The site on this PEGA domain-containing protein posed a problem of mixed chemistry. Built mostly from loops, it set aromatic side chains among backbone polar groups, an arginine and an aspartate. A binder had to cover the hydrophobic surfaces while offering partners to the polar groups it shielded from water. The starting design was an 86-residue minibinder. All the structures and binding outcomes described here were computed, and none was measured in an experiment.

Target sequence: MAKDQGSIKFFRGKEWYAFTRAFKLYVNGEEIGKIKRGKEIIVEVSPGVHTVYASMDGFQTEEAEVTVDADQTITFQVTGSTQSFVTLKML

Starting binder sequence: QLNLKSTKDIVKVIKKIVSFVKKNKLSAKEGINYVKNVFSAMFSMLEKRGASEELFMVLDRGHSIIIKALKKKLEKEEKAAKKKNQ

The binder met the target with its second and third helices. From helix 2, I32, K36, S40 and F43 lay across target residues F59, F85, Q83, T82, Y17 and W16. On helix 3, E53, F56, D60 and H63 faced the target loop running from W16 to R21, while S64, I67, K68 and K71 reached the target loop from D57 to F59. Each step was made on the current lead, meaning the best design up to that point, and was compared with it.

The first step, K36R on helix 2, ranked worse than the starting design. The lysine had packed against target Q83 and F85, hydrogen bonding to the backbone of Q83 and also bonding to that residue through its own backbone. Arginine preserved all of this except the bond from its own backbone. Since the charge was the same, the bulkier guanidinium group may have fitted less neatly. The lysine stayed.

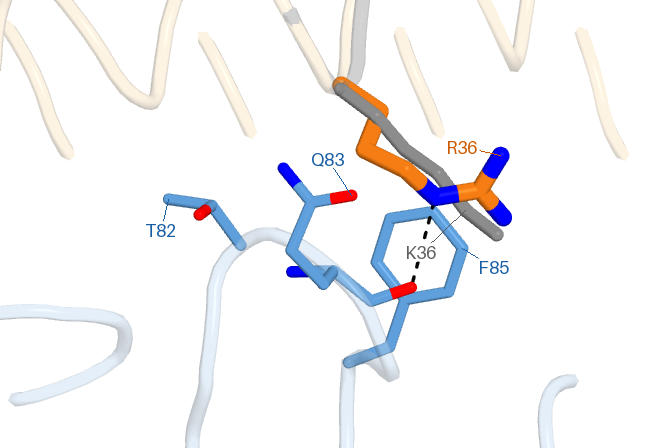
Close-up of K36R, with the old side chain in gray, the new one in orange and target residues T82, Q83 and F85 in blue. Here and below, any dashes link polar atoms that lie close in one sampled model; the text follows the consensus of the predictions, so the two can differ.

With K68E on helix 3, predicted binding was much weaker. The lysine had rested against target D57, whereas the variant could not be placed on the target with confidence. Putting a carboxylate beside an aspartate plausibly turned attraction into repulsion, and the replacement was dropped.

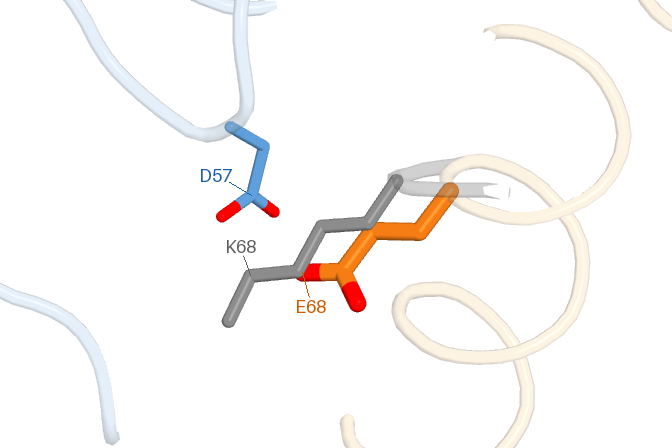
The binder replacement K68E, shown with target D57.

D60A, also on helix 3, had a strongly negative predicted effect. The aspartate had nestled against target A18, F19 and T20, hydrogen bonding to their backbone and to the T20 side chain. It also formed a salt bridge with target R21, which bonded to its backbone as well. Alanine gave no reliable bound model. A methyl group can supply none of the carboxylate's polar interactions, which suggested that D60 anchored this loop, and the aspartate was retained.

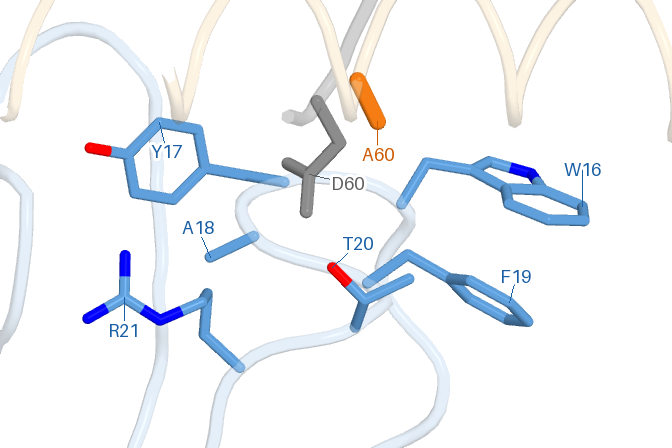
D60A beside target residues W16, Y17, A18, F19, T20 and R21.

The paired helix 3 replacement H63Y/I67M ranked far worse. Tyrosine kept the histidine's packing with target Y17 and F85, but exchanged a hydrogen bond to target R21 for contact with target T82 and a bond to its backbone. Methionine touched only F85, where isoleucine had also reached target D57 and F59. Elsewhere, binder I32 came away from F59 and F85, and the backbone of binder K36 lost its bond to target Q83.

New hydrogen bonds joined binder S40, S64 and K71 to target Q83, R21 and the G58 backbone, respectively, but apparently did not make up for the losses. This step alone could not divide the blame between the replacements, and neither was kept.

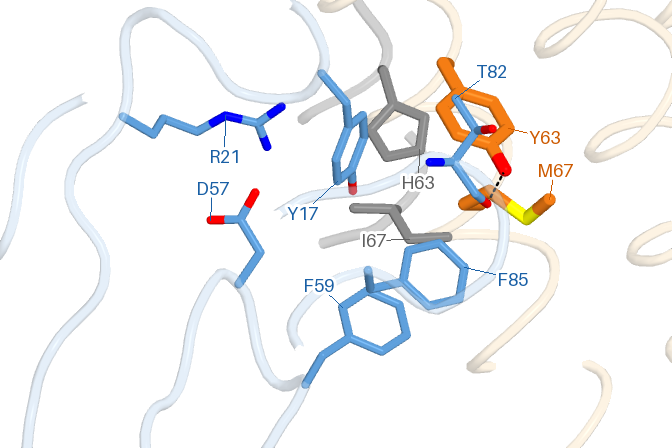
H63Y/I67M with target residues Y17, R21, D57, F59, T82 and F85.

F56I on helix 3 was predicted to diminish binding greatly. The phenylalanine had lain against both W16 and F19 of the target, while isoleucine reached only W16. A smaller, branched side chain probably made a poor substitute for a broad ring against these aromatics. The starting design remained the current lead.

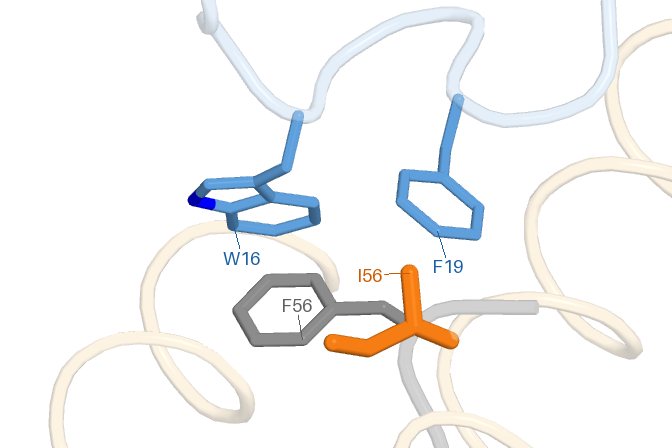
F56I next to target W16 and F19.

Predicted binding was sharply reduced by D60E. Where aspartate had engaged the target loop from A18 to R21, glutamate left the model without a dependable binding arrangement. The charge was conserved and the side chain was only a methylene longer, so the position appeared to demand a precise reach as well as an acid. The variant was set aside.

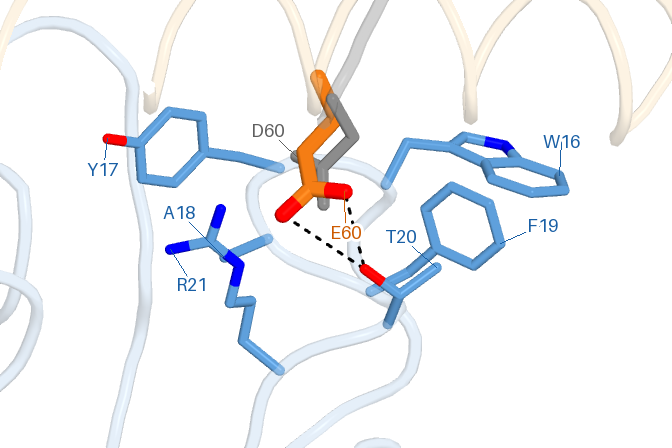
D60E alongside the target loop from W16 to R21.

I67M, now made alone, ranked much worse. Methionine held on to target F59 and F85 but gave up the isoleucine's contact with target D57. Binder H63 also lost its packing against F85, and the backbone of binder K36 no longer bonded to target Q83. The compact, branched isoleucine may have seated the helices in a way that a flexible chain could not, and it was kept. I67M was thus enough to cause a large setback, leaving the separate effect of H63Y unknown.

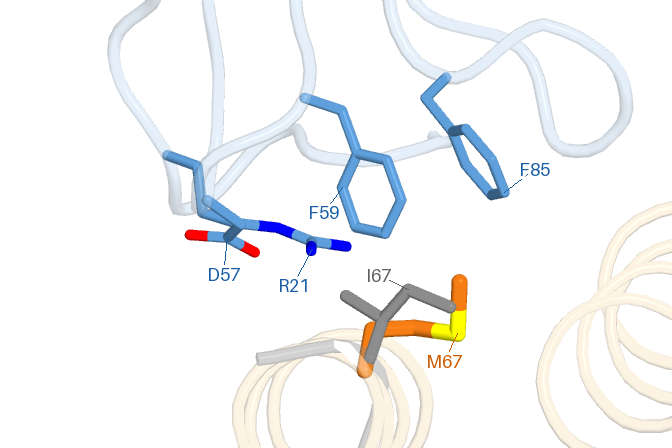
I67M among target residues R21, D57, F59 and F85.

For F56V, the predicted effect was large and negative. Valine still touched target W16 and F19, as phenylalanine had, although binder E53 lost its contact with W16. The contacts alone hardly explained so large a drop. Taken with F56I, it suggested a need for the ring's surface area, or a cost of placing a beta-branched residue at this point in the helix. F56 stayed in place.

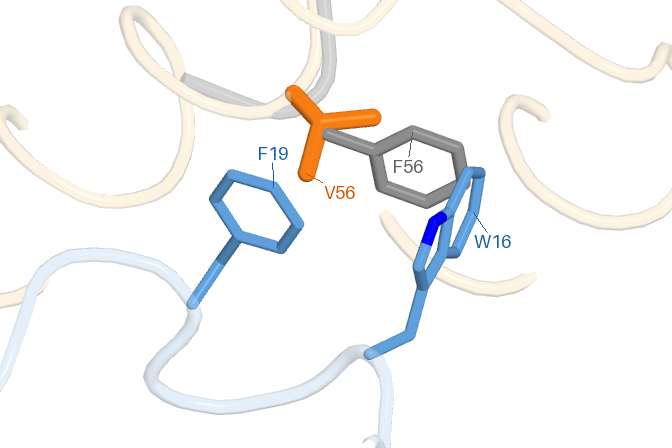
F56V, shown with target W16 and F19.

K68H left predicted binding far weaker. Histidine only grazed target D57, against which the lysine had packed. Being shorter and mostly uncharged at neutral pH, it probably offered neither the reach nor the charge that suited the aspartate. That reading also fitted K68E and implied that merely avoiding an acid was not enough. The current lead kept its lysine.

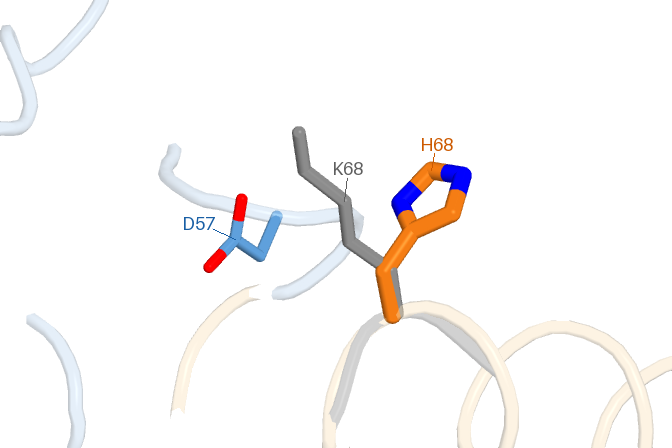
K68H near target D57.

Together, K36L/K71L were predicted to diminish binding severely. On helix 2, K36 had hydrogen bonded to target Q83 and packed against it and F85, while K71 on helix 3 had lain over target G58 and F59. No trustworthy complex emerged with the leucines. Leucine lacks both the length and the amino group of lysine, so either position could have been responsible, and the pair was discarded.

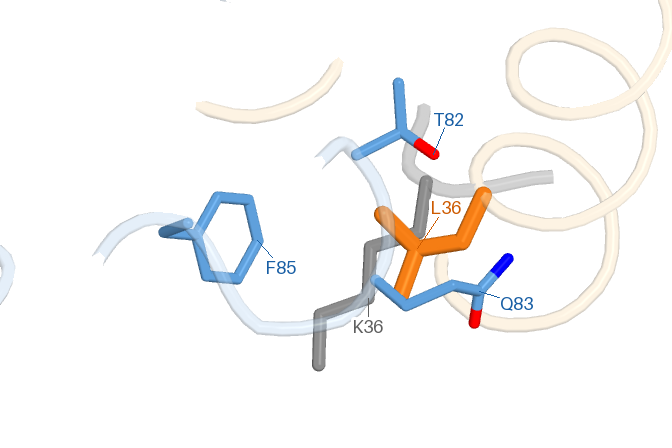
The K36L replacement with target T82, Q83 and F85.

D60K ranked far below the current lead. The model found no convincing placement for this variant, which removed the carboxylate that had bonded to the target loop and put a positive charge near target R21. Repulsion may have contributed, but the alanine and glutamate results suggested that losing the aspartate's fit was damaging enough. It was not carried forward.

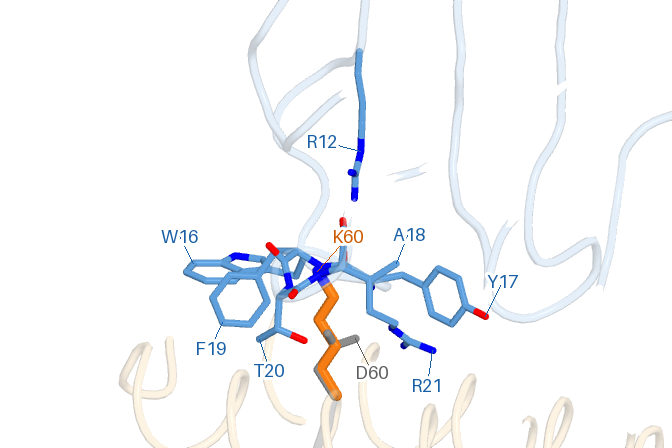
D60K laid onto the earlier design's pose, with target R12 and the loop from W16 to R21.

With F43V on helix 2, predicted binding was greatly reduced. Phenylalanine had spanned target W16, Y17 and T82, whereas valine made only glancing contact with T82. Binder D60 also lost its hydrogen bond to the backbone of target F19. Valine was probably too short to reach the aromatic pair, and the replacement was rejected.

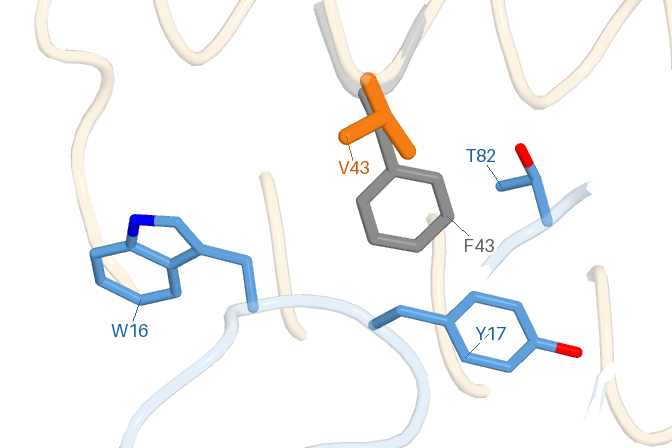
F43V with target residues W16, Y17 and T82.

The predicted effect of E53L/S64H, both on helix 3, was strongly negative. The glutamate had packed against target W16 and F19, and the serine had sat against target R21 while hydrogen bonding to target D57. The variant's position on the target was too uncertain to assign new contacts. Histidine may have crowded a space suited to serine, but its effect could not be separated from that of the leucine. Both original residues stayed.

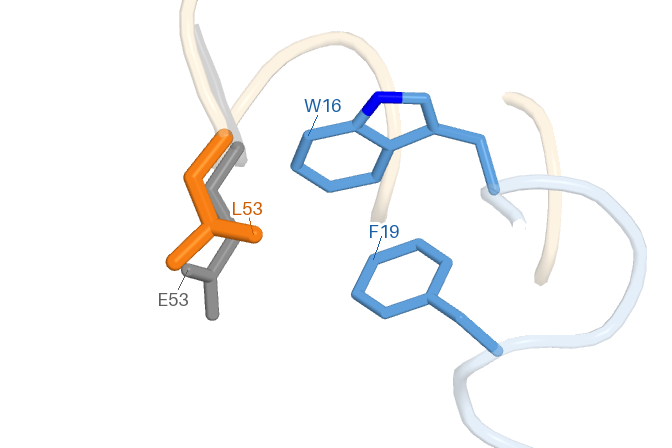
The E53L replacement beside target W16 and F19.

M45Q on helix 2 ranked better and became the current lead. Neither the methionine nor the glutamine touched the target consistently, so the contacts did not explain the gain. A polar residue that favors helices may simply have suited this part of the binder's own fold.

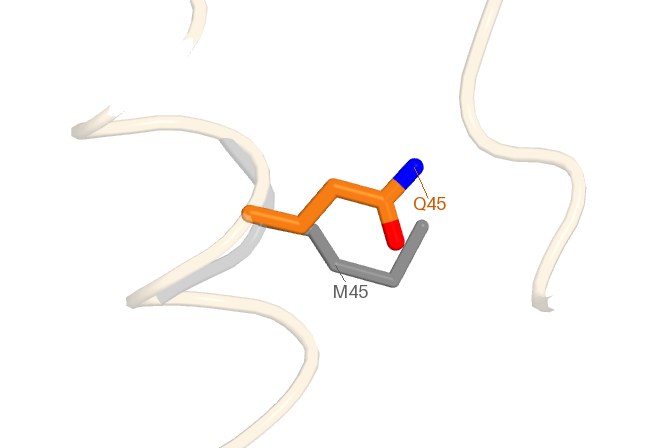
M45Q, with no target residue close enough to be drawn.

F43M, made on the M45Q design, was predicted to boost binding and was carried forward. Methionine covered target W16, Y17 and T82, as phenylalanine had. Binder S40 lost contact with T82, and binder D60 lost its bond to the backbone of target F19. That bond had also disappeared with F43V, so its loss was unlikely to explain the valine result. The comparison suggested that position 43 needed hydrophobic reach more than aromaticity, with methionine perhaps adapting more easily to the surface.

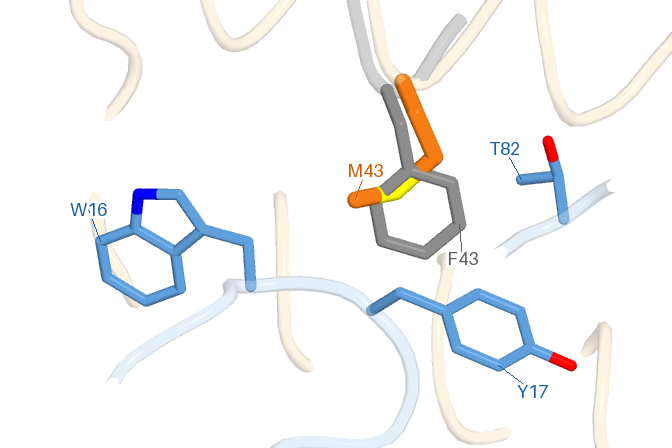
F43M against target W16, Y17 and T82.

Predicted binding was stronger with E47Q/H63E, and both replacements joined the current lead. On helix 2, glutamine packed against target W16, which the glutamate had only brushed. On helix 3, histidine had touched target Y17, R21 and F85 and hydrogen bonded to R21. The new E63 gave up F85, but formed a salt bridge with R21 and hydrogen bonded to Y17 while still resting against it. The backbone of binder D60 also regained a bond to R21 that the starting design had shown. Another acid near the arginine and a neutral amide against the tryptophan were both plausible benefits, but neither replacement was tested alone.

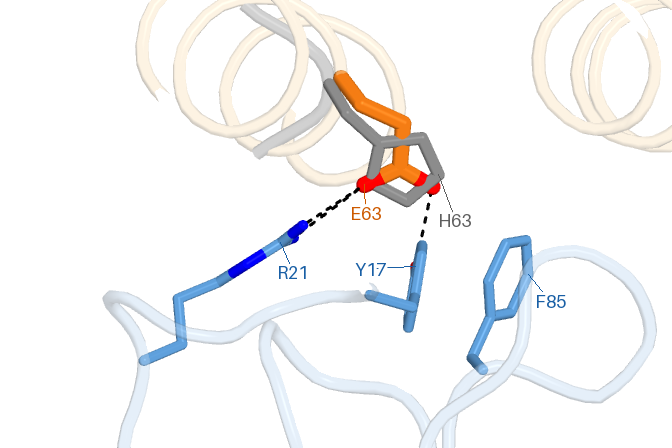
The H63E replacement with target Y17, R21 and F85.

M57Q/D60H on helix 3 ranked much worse, and the current lead stood. Methionine had lain at the fringe of target F19 and T20, while the aspartate still held the backbone of target A18 and T20, the T20 side chain and R21. The variant produced no credible bound structure. Given the other replacements at position 60, losing the aspartate was the likelier cause, although a contribution from M57Q could not be excluded.

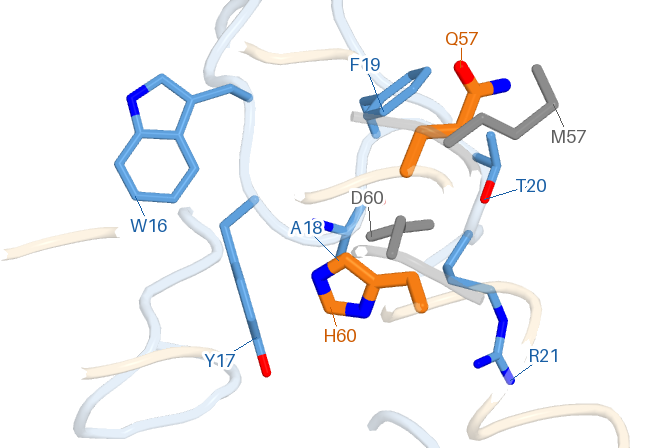
M57Q/D60H beside the target loop from W16 to R21.

The best design overall carried F43M/M45Q/E47Q/H63E. It ranked far better than the starting design, and its interface was predicted with confidence. The original contacts of I32, K36, E53, F56, S64, I67, K68 and K71 were all present, and binder S40 again touched target T82.

Final binder sequence: QLNLKSTKDIVKVIKKIVSFVKKNKLSAKEGINYVKNVFSAMMSQLQKRGASEELFMVLDRGESIIIKALKKKLEKEEKAAKKKNQ

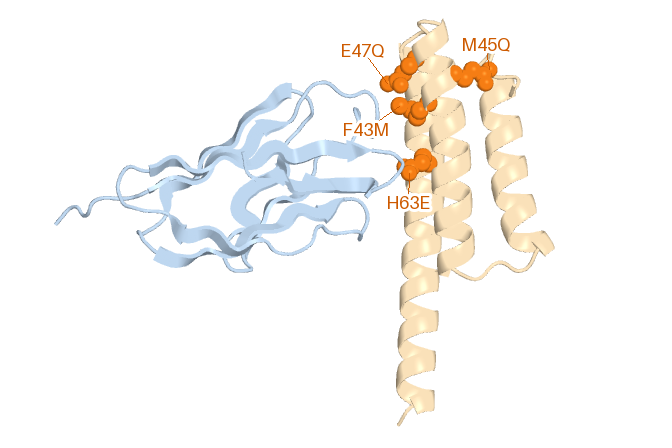
The whole final complex, with the target in pale blue, the binder in pale orange and the side chains that differ from the start as orange spheres.

The predictions favored a binder that met the target's A18 to R21 stretch with an aspartate at position 60, where a shorter, longer or oppositely charged side chain each ranked far worse. They also favored glutamate at 63, facing target Y17 and R21, in combination with glutamine at 47 against target W16. Around these polar contacts, the target's aromatics called for well-fitted hydrophobic residues: phenylalanine at 56 for W16 and F19, methionine at 43 for W16 and Y17, and isoleucine at 67 for F59 and F85. Lysine was preferred at 36, by target Q83, and at 68, by target D57, while glutamine was favored at 45, off the interface.

The changes to avoid, on these predictions, were replacing binder D60, putting small branched residues at 43 or 56, lengthening I67 to methionine and removing the positive charge at 68. The pairs K36L/K71L and E53L/S64H were also disfavored, though their members were not tested separately. Even the conservative K36R and D60E reduced predicted binding, so this site appeared to want side chains matched in length and shape as well as in charge.